The starting design was a nanobody (VHH) of 125 residues, set against a bacterial ferrous iron transporter FeoA-like domain-containing protein. It sat with its long CDR3 loop laid across the target's strands and reaching a neighboring helix, while CDR1 and CDR2 met the end of a strand and the loop after it. Target and binder were modeled together as complexes, so every structure and binding outcome here is a prediction and none was measured.

Target sequence: MNRAAIAAISLDQLPNHQWATVLEVSRPEEAEVRDLVLRLTEIGFVPGEMVRIVATGVPNREPLAVRLGHTTFALRRHEAALVRVLPGATHHG

Starting design: QVQLVESGGGVVQPGRSLRLSCAASGSTSSLNTMGWYRQAPGKQRELVASIRIGDSKTNYADSVKGRFTISRDNSKNTMYLQMNSLKPEDTAVYYCYAVQFPSDSPSIPPAYEYWGQGTQVTVSS

Residues are numbered sequentially along each chain, with no antibody numbering scheme. The binder's N32 and R52 hydrogen-bonded to target T56, and its R52 and D55 lay against target V58. In CDR3, V99 touched target A55, F101 covered target A55, T56, G57, P63 and A65, and I108 nestled among target L36, L40, I43, F73 and L75. The backbones of binder P109 and A111 paired with those of target A74 and T72, and binder E113 formed a salt bridge with target R67. Each design that followed was made from the best design so far and compared with it.

The first design carried R52L, in CDR2, and was predicted to diminish binding greatly. The arginine had hydrogen-bonded to target T56, including its backbone, while resting against V58. With leucine, the model found no reliable placement for the binder. Leucine can cover a valine, but it is shorter than arginine and its side chain cannot donate hydrogen bonds, which probably left this edge of the interface poorly secured.

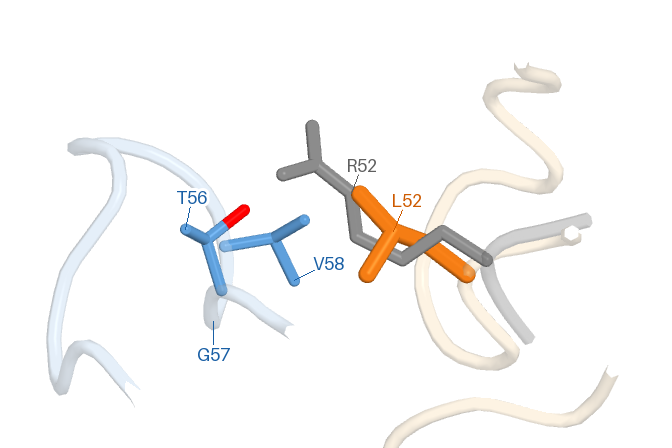
R52L is shown beside target T56, G57 and V58, with the old side chain in gray, the new one in orange and the target's residues in blue. Each close-up shows one of several predicted models, with close polar atoms joined by dashes; a bond that most other predictions lack is treated as absent in the text.

S105G, in CDR3, made the binder more likely to bind, by the model. Neither serine nor glycine held a lasting contact with the target, although binder V99 now also touched target V54. Glycine allows backbone angles that other residues resist, so it may have let the loop settle more comfortably. This became the best design so far, and G105 was carried forward.

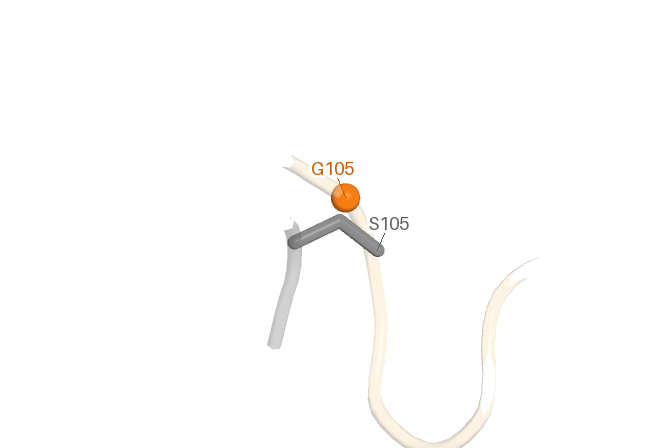
S105G is shown in close-up, with no target residue near enough to be drawn.

Pairing R52D with the CDR3 change P106I was predicted to diminish binding sharply. The short aspartate kept none of the arginine's contacts with target T56 and V58, and position 106 stayed clear of the target as either proline or isoleucine. Binder V99 also let go of target V54, and F101 of target G57. Losing the arginine was the more obvious suspect, but the effects of the two changes could not be separated, and neither was kept.

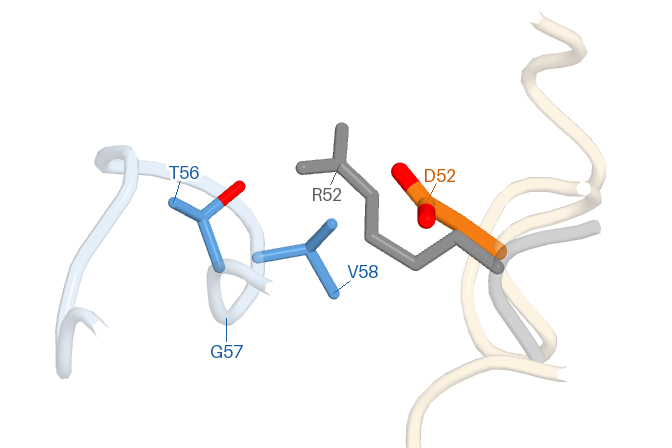
R52D is shown with target T56, G57 and V58.

P109Q, in CDR3, left predicted binding about where it was. Glutamine made the same backbone hydrogen bond with target A74 as proline had, while the neighboring binder I108 lost its contact with target I43. A bond between backbones does not depend directly on the side chain, which may explain why such different residues served equally well. The proline stayed.

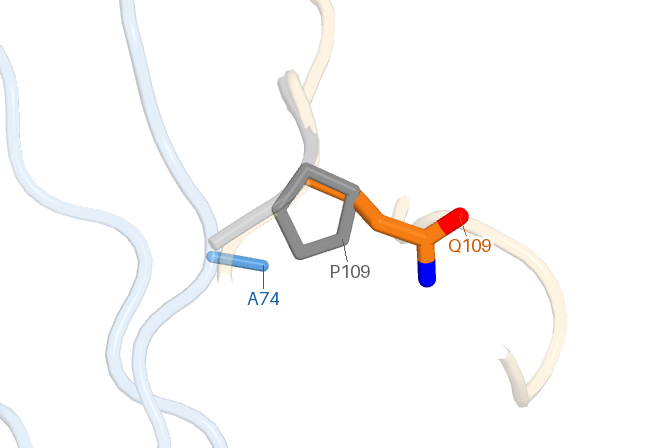
P109Q is shown next to target A74.

A design with both Y97A and P109D was less likely to bind, by the model. Y97, at the base of CDR3, had only grazed target V54, and alanine made no lasting contact. Aspartate preserved the backbone bond to target A74, but binder I108 slipped away from target I43 and L75. The tyrosine may have supported the loop from beneath, or the aspartate may have disturbed its nonpolar neighbor. Either change could have been responsible, and both were dropped.

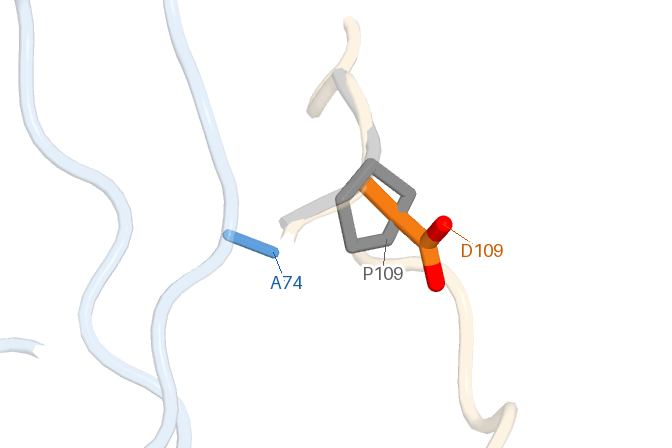
P109D is shown alongside target A74.

Next came S107E with I108K, in CDR3, and together they were predicted to diminish binding severely. In the best design so far, the backbone of S107 hydrogen-bonded to target R39, and I108 lay among target L36, R39, L40, I43, F73 and L75. The variant could not be placed on the target with any certainty. Burying a lysine among nonpolar groups and beside an arginine would be costly, though the glutamate may have contributed as well.

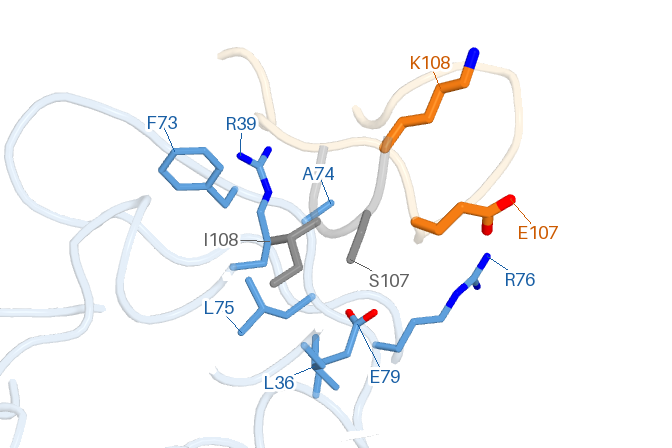
I108K and S107E are shown with the variant laid onto the earlier design's pose, near target L36, R39, F73, A74, L75, R76 and E79.

With I108S alone, the binder was far less likely to bind, by the model. Serine gave up all of the isoleucine's packing and hydrogen-bonded to target E79 instead. Binder S107 also bonded to E79 and E113 pressed against target T72, while F101 lost target G57. The new polar contacts apparently could not replace a filled hydrophobic pocket. Hydrogen bonds at a surface compete with water, whereas covering nonpolar groups releases it. I108 was retained.

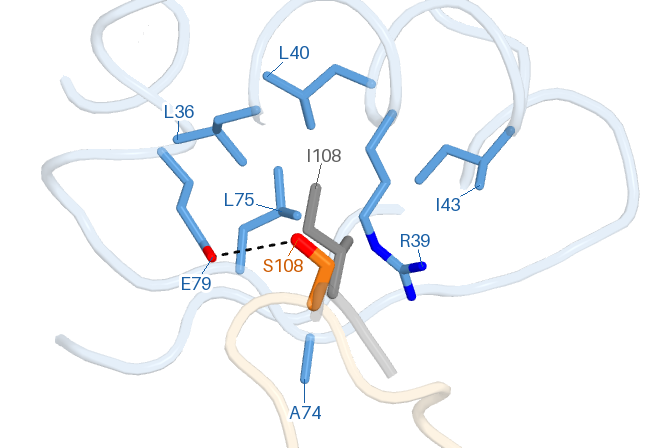
I108S is shown among target L36, R39, L40, I43, A74, L75 and E79.

R52E was predicted to diminish binding, plainly but less drastically than the earlier designs altered at this position. Glutamate merely brushed target T56 and V58, without the arginine's hydrogen bonds, and binder V99 lost target V54. A carboxylate cannot donate a hydrogen bond to a backbone carbonyl. Leucine, aspartate and glutamate all lacked arginine's reach and its donors, which suggested that this combination mattered more than simply avoiding negative charge.

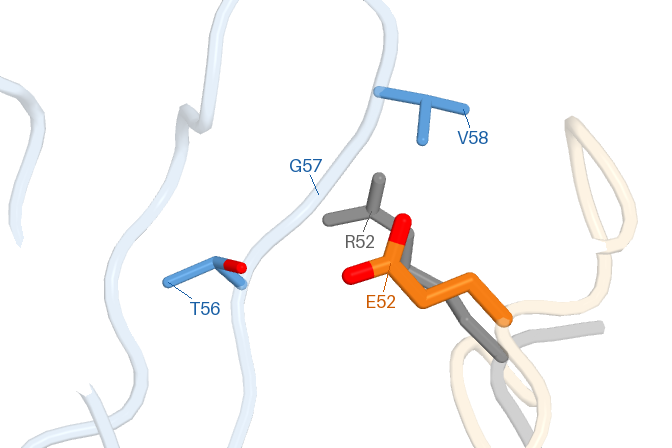
R52E is shown facing target T56, G57 and V58.

Combining P106G with P109E was predicted to boost binding. Where P106 had made no lasting contact, glycine came lightly against target P63, A74, L75 and R76, and E109 kept the backbone bond to A74. Binder S107 now leaned on target R76 and hydrogen-bonded to E79, while I108 gained a backbone bond with target A74 and lost its contact with F73. Removing two rigid prolines may have let the loop follow the surface more closely, though neither change could be credited alone. Both joined G105 in the new best design so far.

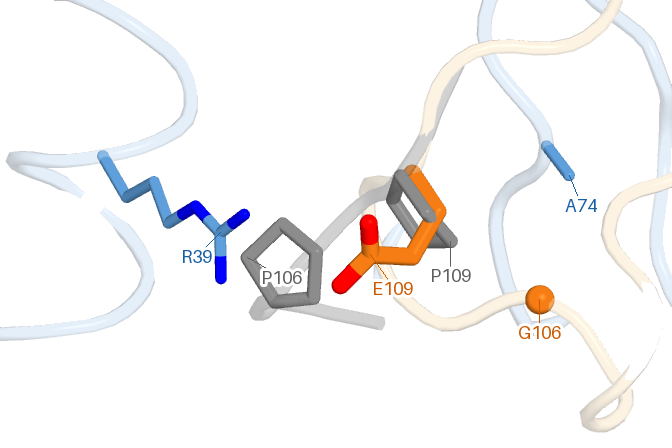
P109E and P106G are shown with target R39 and A74.

The CDR3 change A111P made the binder less likely to bind, by the model. Alanine had both touched target T72 and paired with its backbone. Proline touched T72, F73 and A74 but lost the pairing, as might be expected of a residue with no backbone NH. Binder S50 and N59 picked up target H17 and F101 reached target L64, while D55 left target V58 and V99 left target V54 and A55. The ring seemed to have shifted the binder's seating, and alanine was kept.

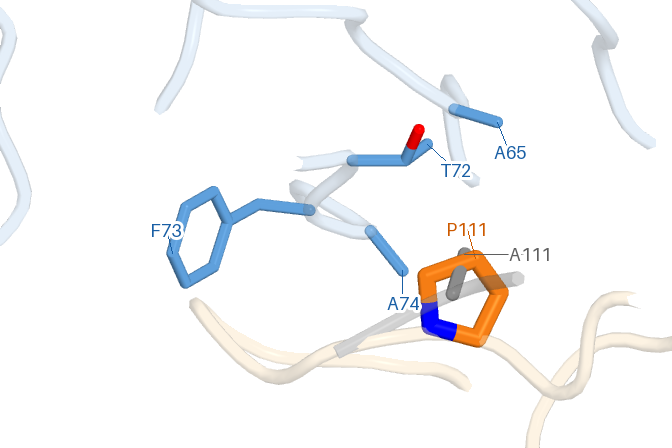
A111P is shown against target A65, T72, F73 and A74.

F101G and P102F, made together in CDR3, were predicted to diminish binding by a wide margin. Glycine abandoned the whole surface that F101 had covered, from target A55, T56 and G57 to P63 and A65. The new F102 kept the proline's contact with target A74 and added P63, and binder A111 gained target F73. However, S107 lost target R76, and I108 lost its backbone bond with A74. Small target residues leave a shallow surface well suited to an aromatic ring, and a ring one position along apparently could not cover it in the same way.

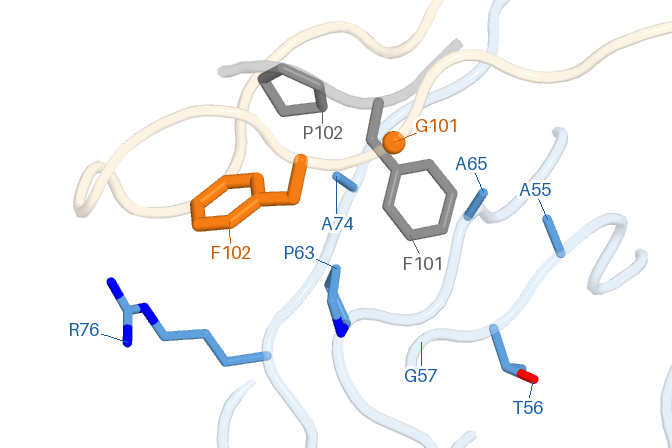
P102F and F101G are shown with target A55, T56, G57, P63, A65, A74 and R76.

The model rated E113W, near the end of CDR3, much less likely to bind. Glutamate had formed the salt bridge with target R67, hydrogen-bonded to T72 and touched V54. With tryptophan, no trustworthy arrangement of the complex emerged. The change removed the charge that complemented R67 and added a bulky ring, and either could have unseated the loop.

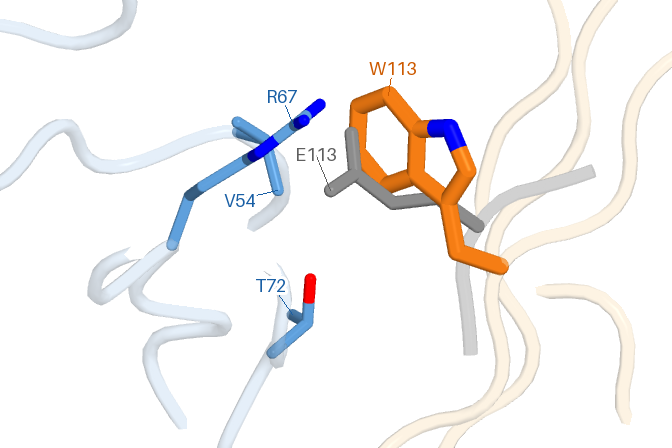
E113W is shown beside target V54, R67 and T72.

A111M was predicted to diminish binding heavily. Methionine kept the backbone bond with target T72 and spread over A65, T72, F73 and A74, while binder P110 gained target F73 and E113 pressed on T72. Farther away, binder D55 lost target V58, V99 lost V54 and S107 lost R76. As with proline, extra local contact came with losses elsewhere, suggesting that a side chain larger than alanine wedged the binder out of position.

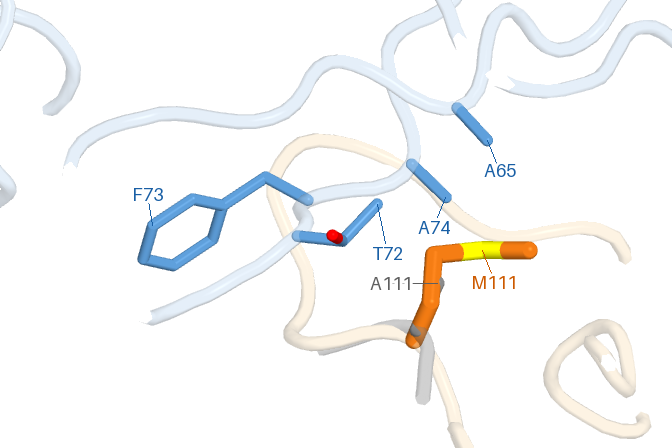
A111M is shown with target A65, T72, F73 and A74.

E109Q made no appreciable difference to predicted binding. The backbone bond to target A74 remained, and no other contact changed. The negative charge therefore seemed unimportant, which hinted that the earlier gain from P106G with P109E owed more to the glycine, although that change was never tried alone. E109 stayed in place.

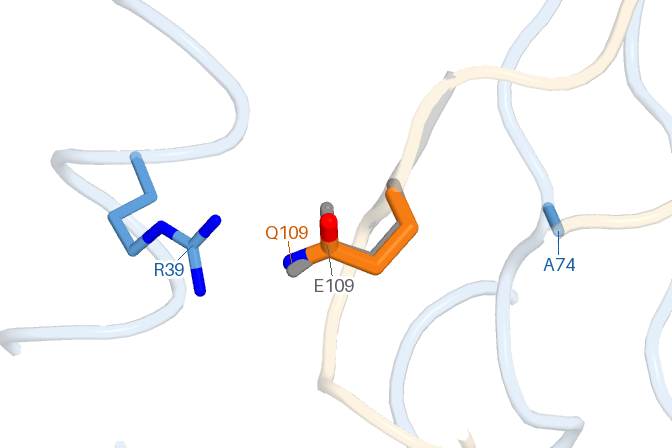
E109Q is shown near target R39 and A74.

E109Y was predicted to boost binding. Tyrosine kept the backbone bond with target A74 and also lay against that residue, which the glutamate had not done. Binder F101 gained target A74 as P102 lost it, and F101 left target G57. Binder S107 traded its contact with target R76 for hydrogen bonds to R39. The broad ring probably covered nonpolar surface that the other side chains tried here had left open. Y109 was carried forward with both glycines as the best design so far.

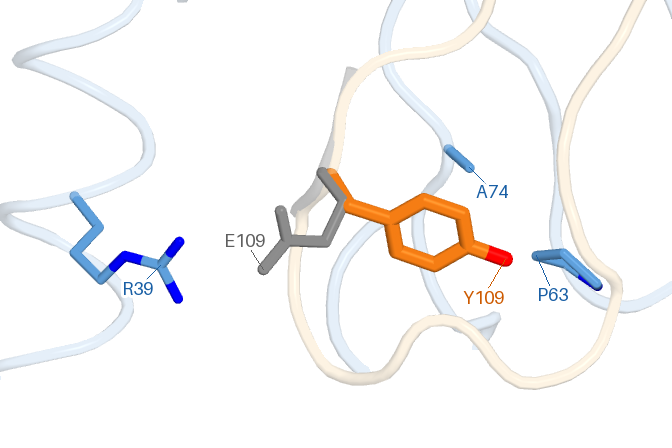
E109Y is shown with target R39, P63 and A74.

A design combining V99I and P110L, both in CDR3, was far less likely to bind, by the model. Valine had touched target V54 and A55, whereas isoleucine kept only A55. P110 had just skimmed target T72, F73 and A74, and leucine settled on F73. Binder F101 lost target A74, and E113 gained packing on T72. These modest shifts did not explain so large a drop, though crowding or the loss of proline's stiffness might have contributed. Neither change was kept.

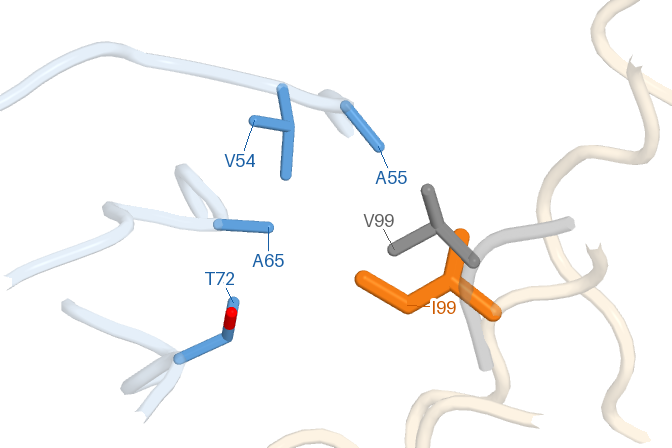
V99I is shown among target V54, A55, A65 and T72.

The best design overall differed from the start by S105G, P106G and P109Y, all in CDR3. It was far more likely to bind than the starting design, by the model, and its interface was predicted with confidence.

Final design: QVQLVESGGGVVQPGRSLRLSCAASGSTSSLNTMGWYRQAPGKQRELVASIRIGDSKTNYADSVKGRFTISRDNSKNTMYLQMNSLKPEDTAVYYCYAVQFPSDGGSIYPAYEYWGQGTQVTVSS

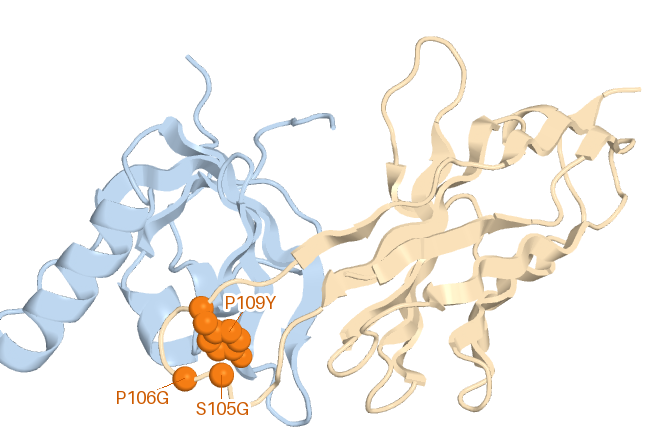
The whole final complex is shown with the target in pale blue, the binder in pale orange and the side chains that differ from the start as orange spheres.

Against this target, the predictions favored a binder with arginine at position 52 to hydrogen-bond with target T56 and G57, and a glutamate at 113 to meet target R67 and T72. They favored a branched hydrophobic side chain at 108 against target L36, R39 and L40, and designs that kept an aromatic ring at 101 over target A55, P63 and A65. Along the target strand from T72 to A74, they favored backbone pairing, with a small alanine at binder position 111 and a tyrosine at 109, where proline and polar side chains were also tolerated. Glycine suited 105 and, alongside a change at 109, position 106, probably by freeing the loop. The changes to avoid, by the model, were shorter side chains without hydrogen-bond donors at 52, polar or charged ones at 108, moving the ring from 101 to 102, proline or bulk at 111, tryptophan at 113, and enlarging 99 and 110 together.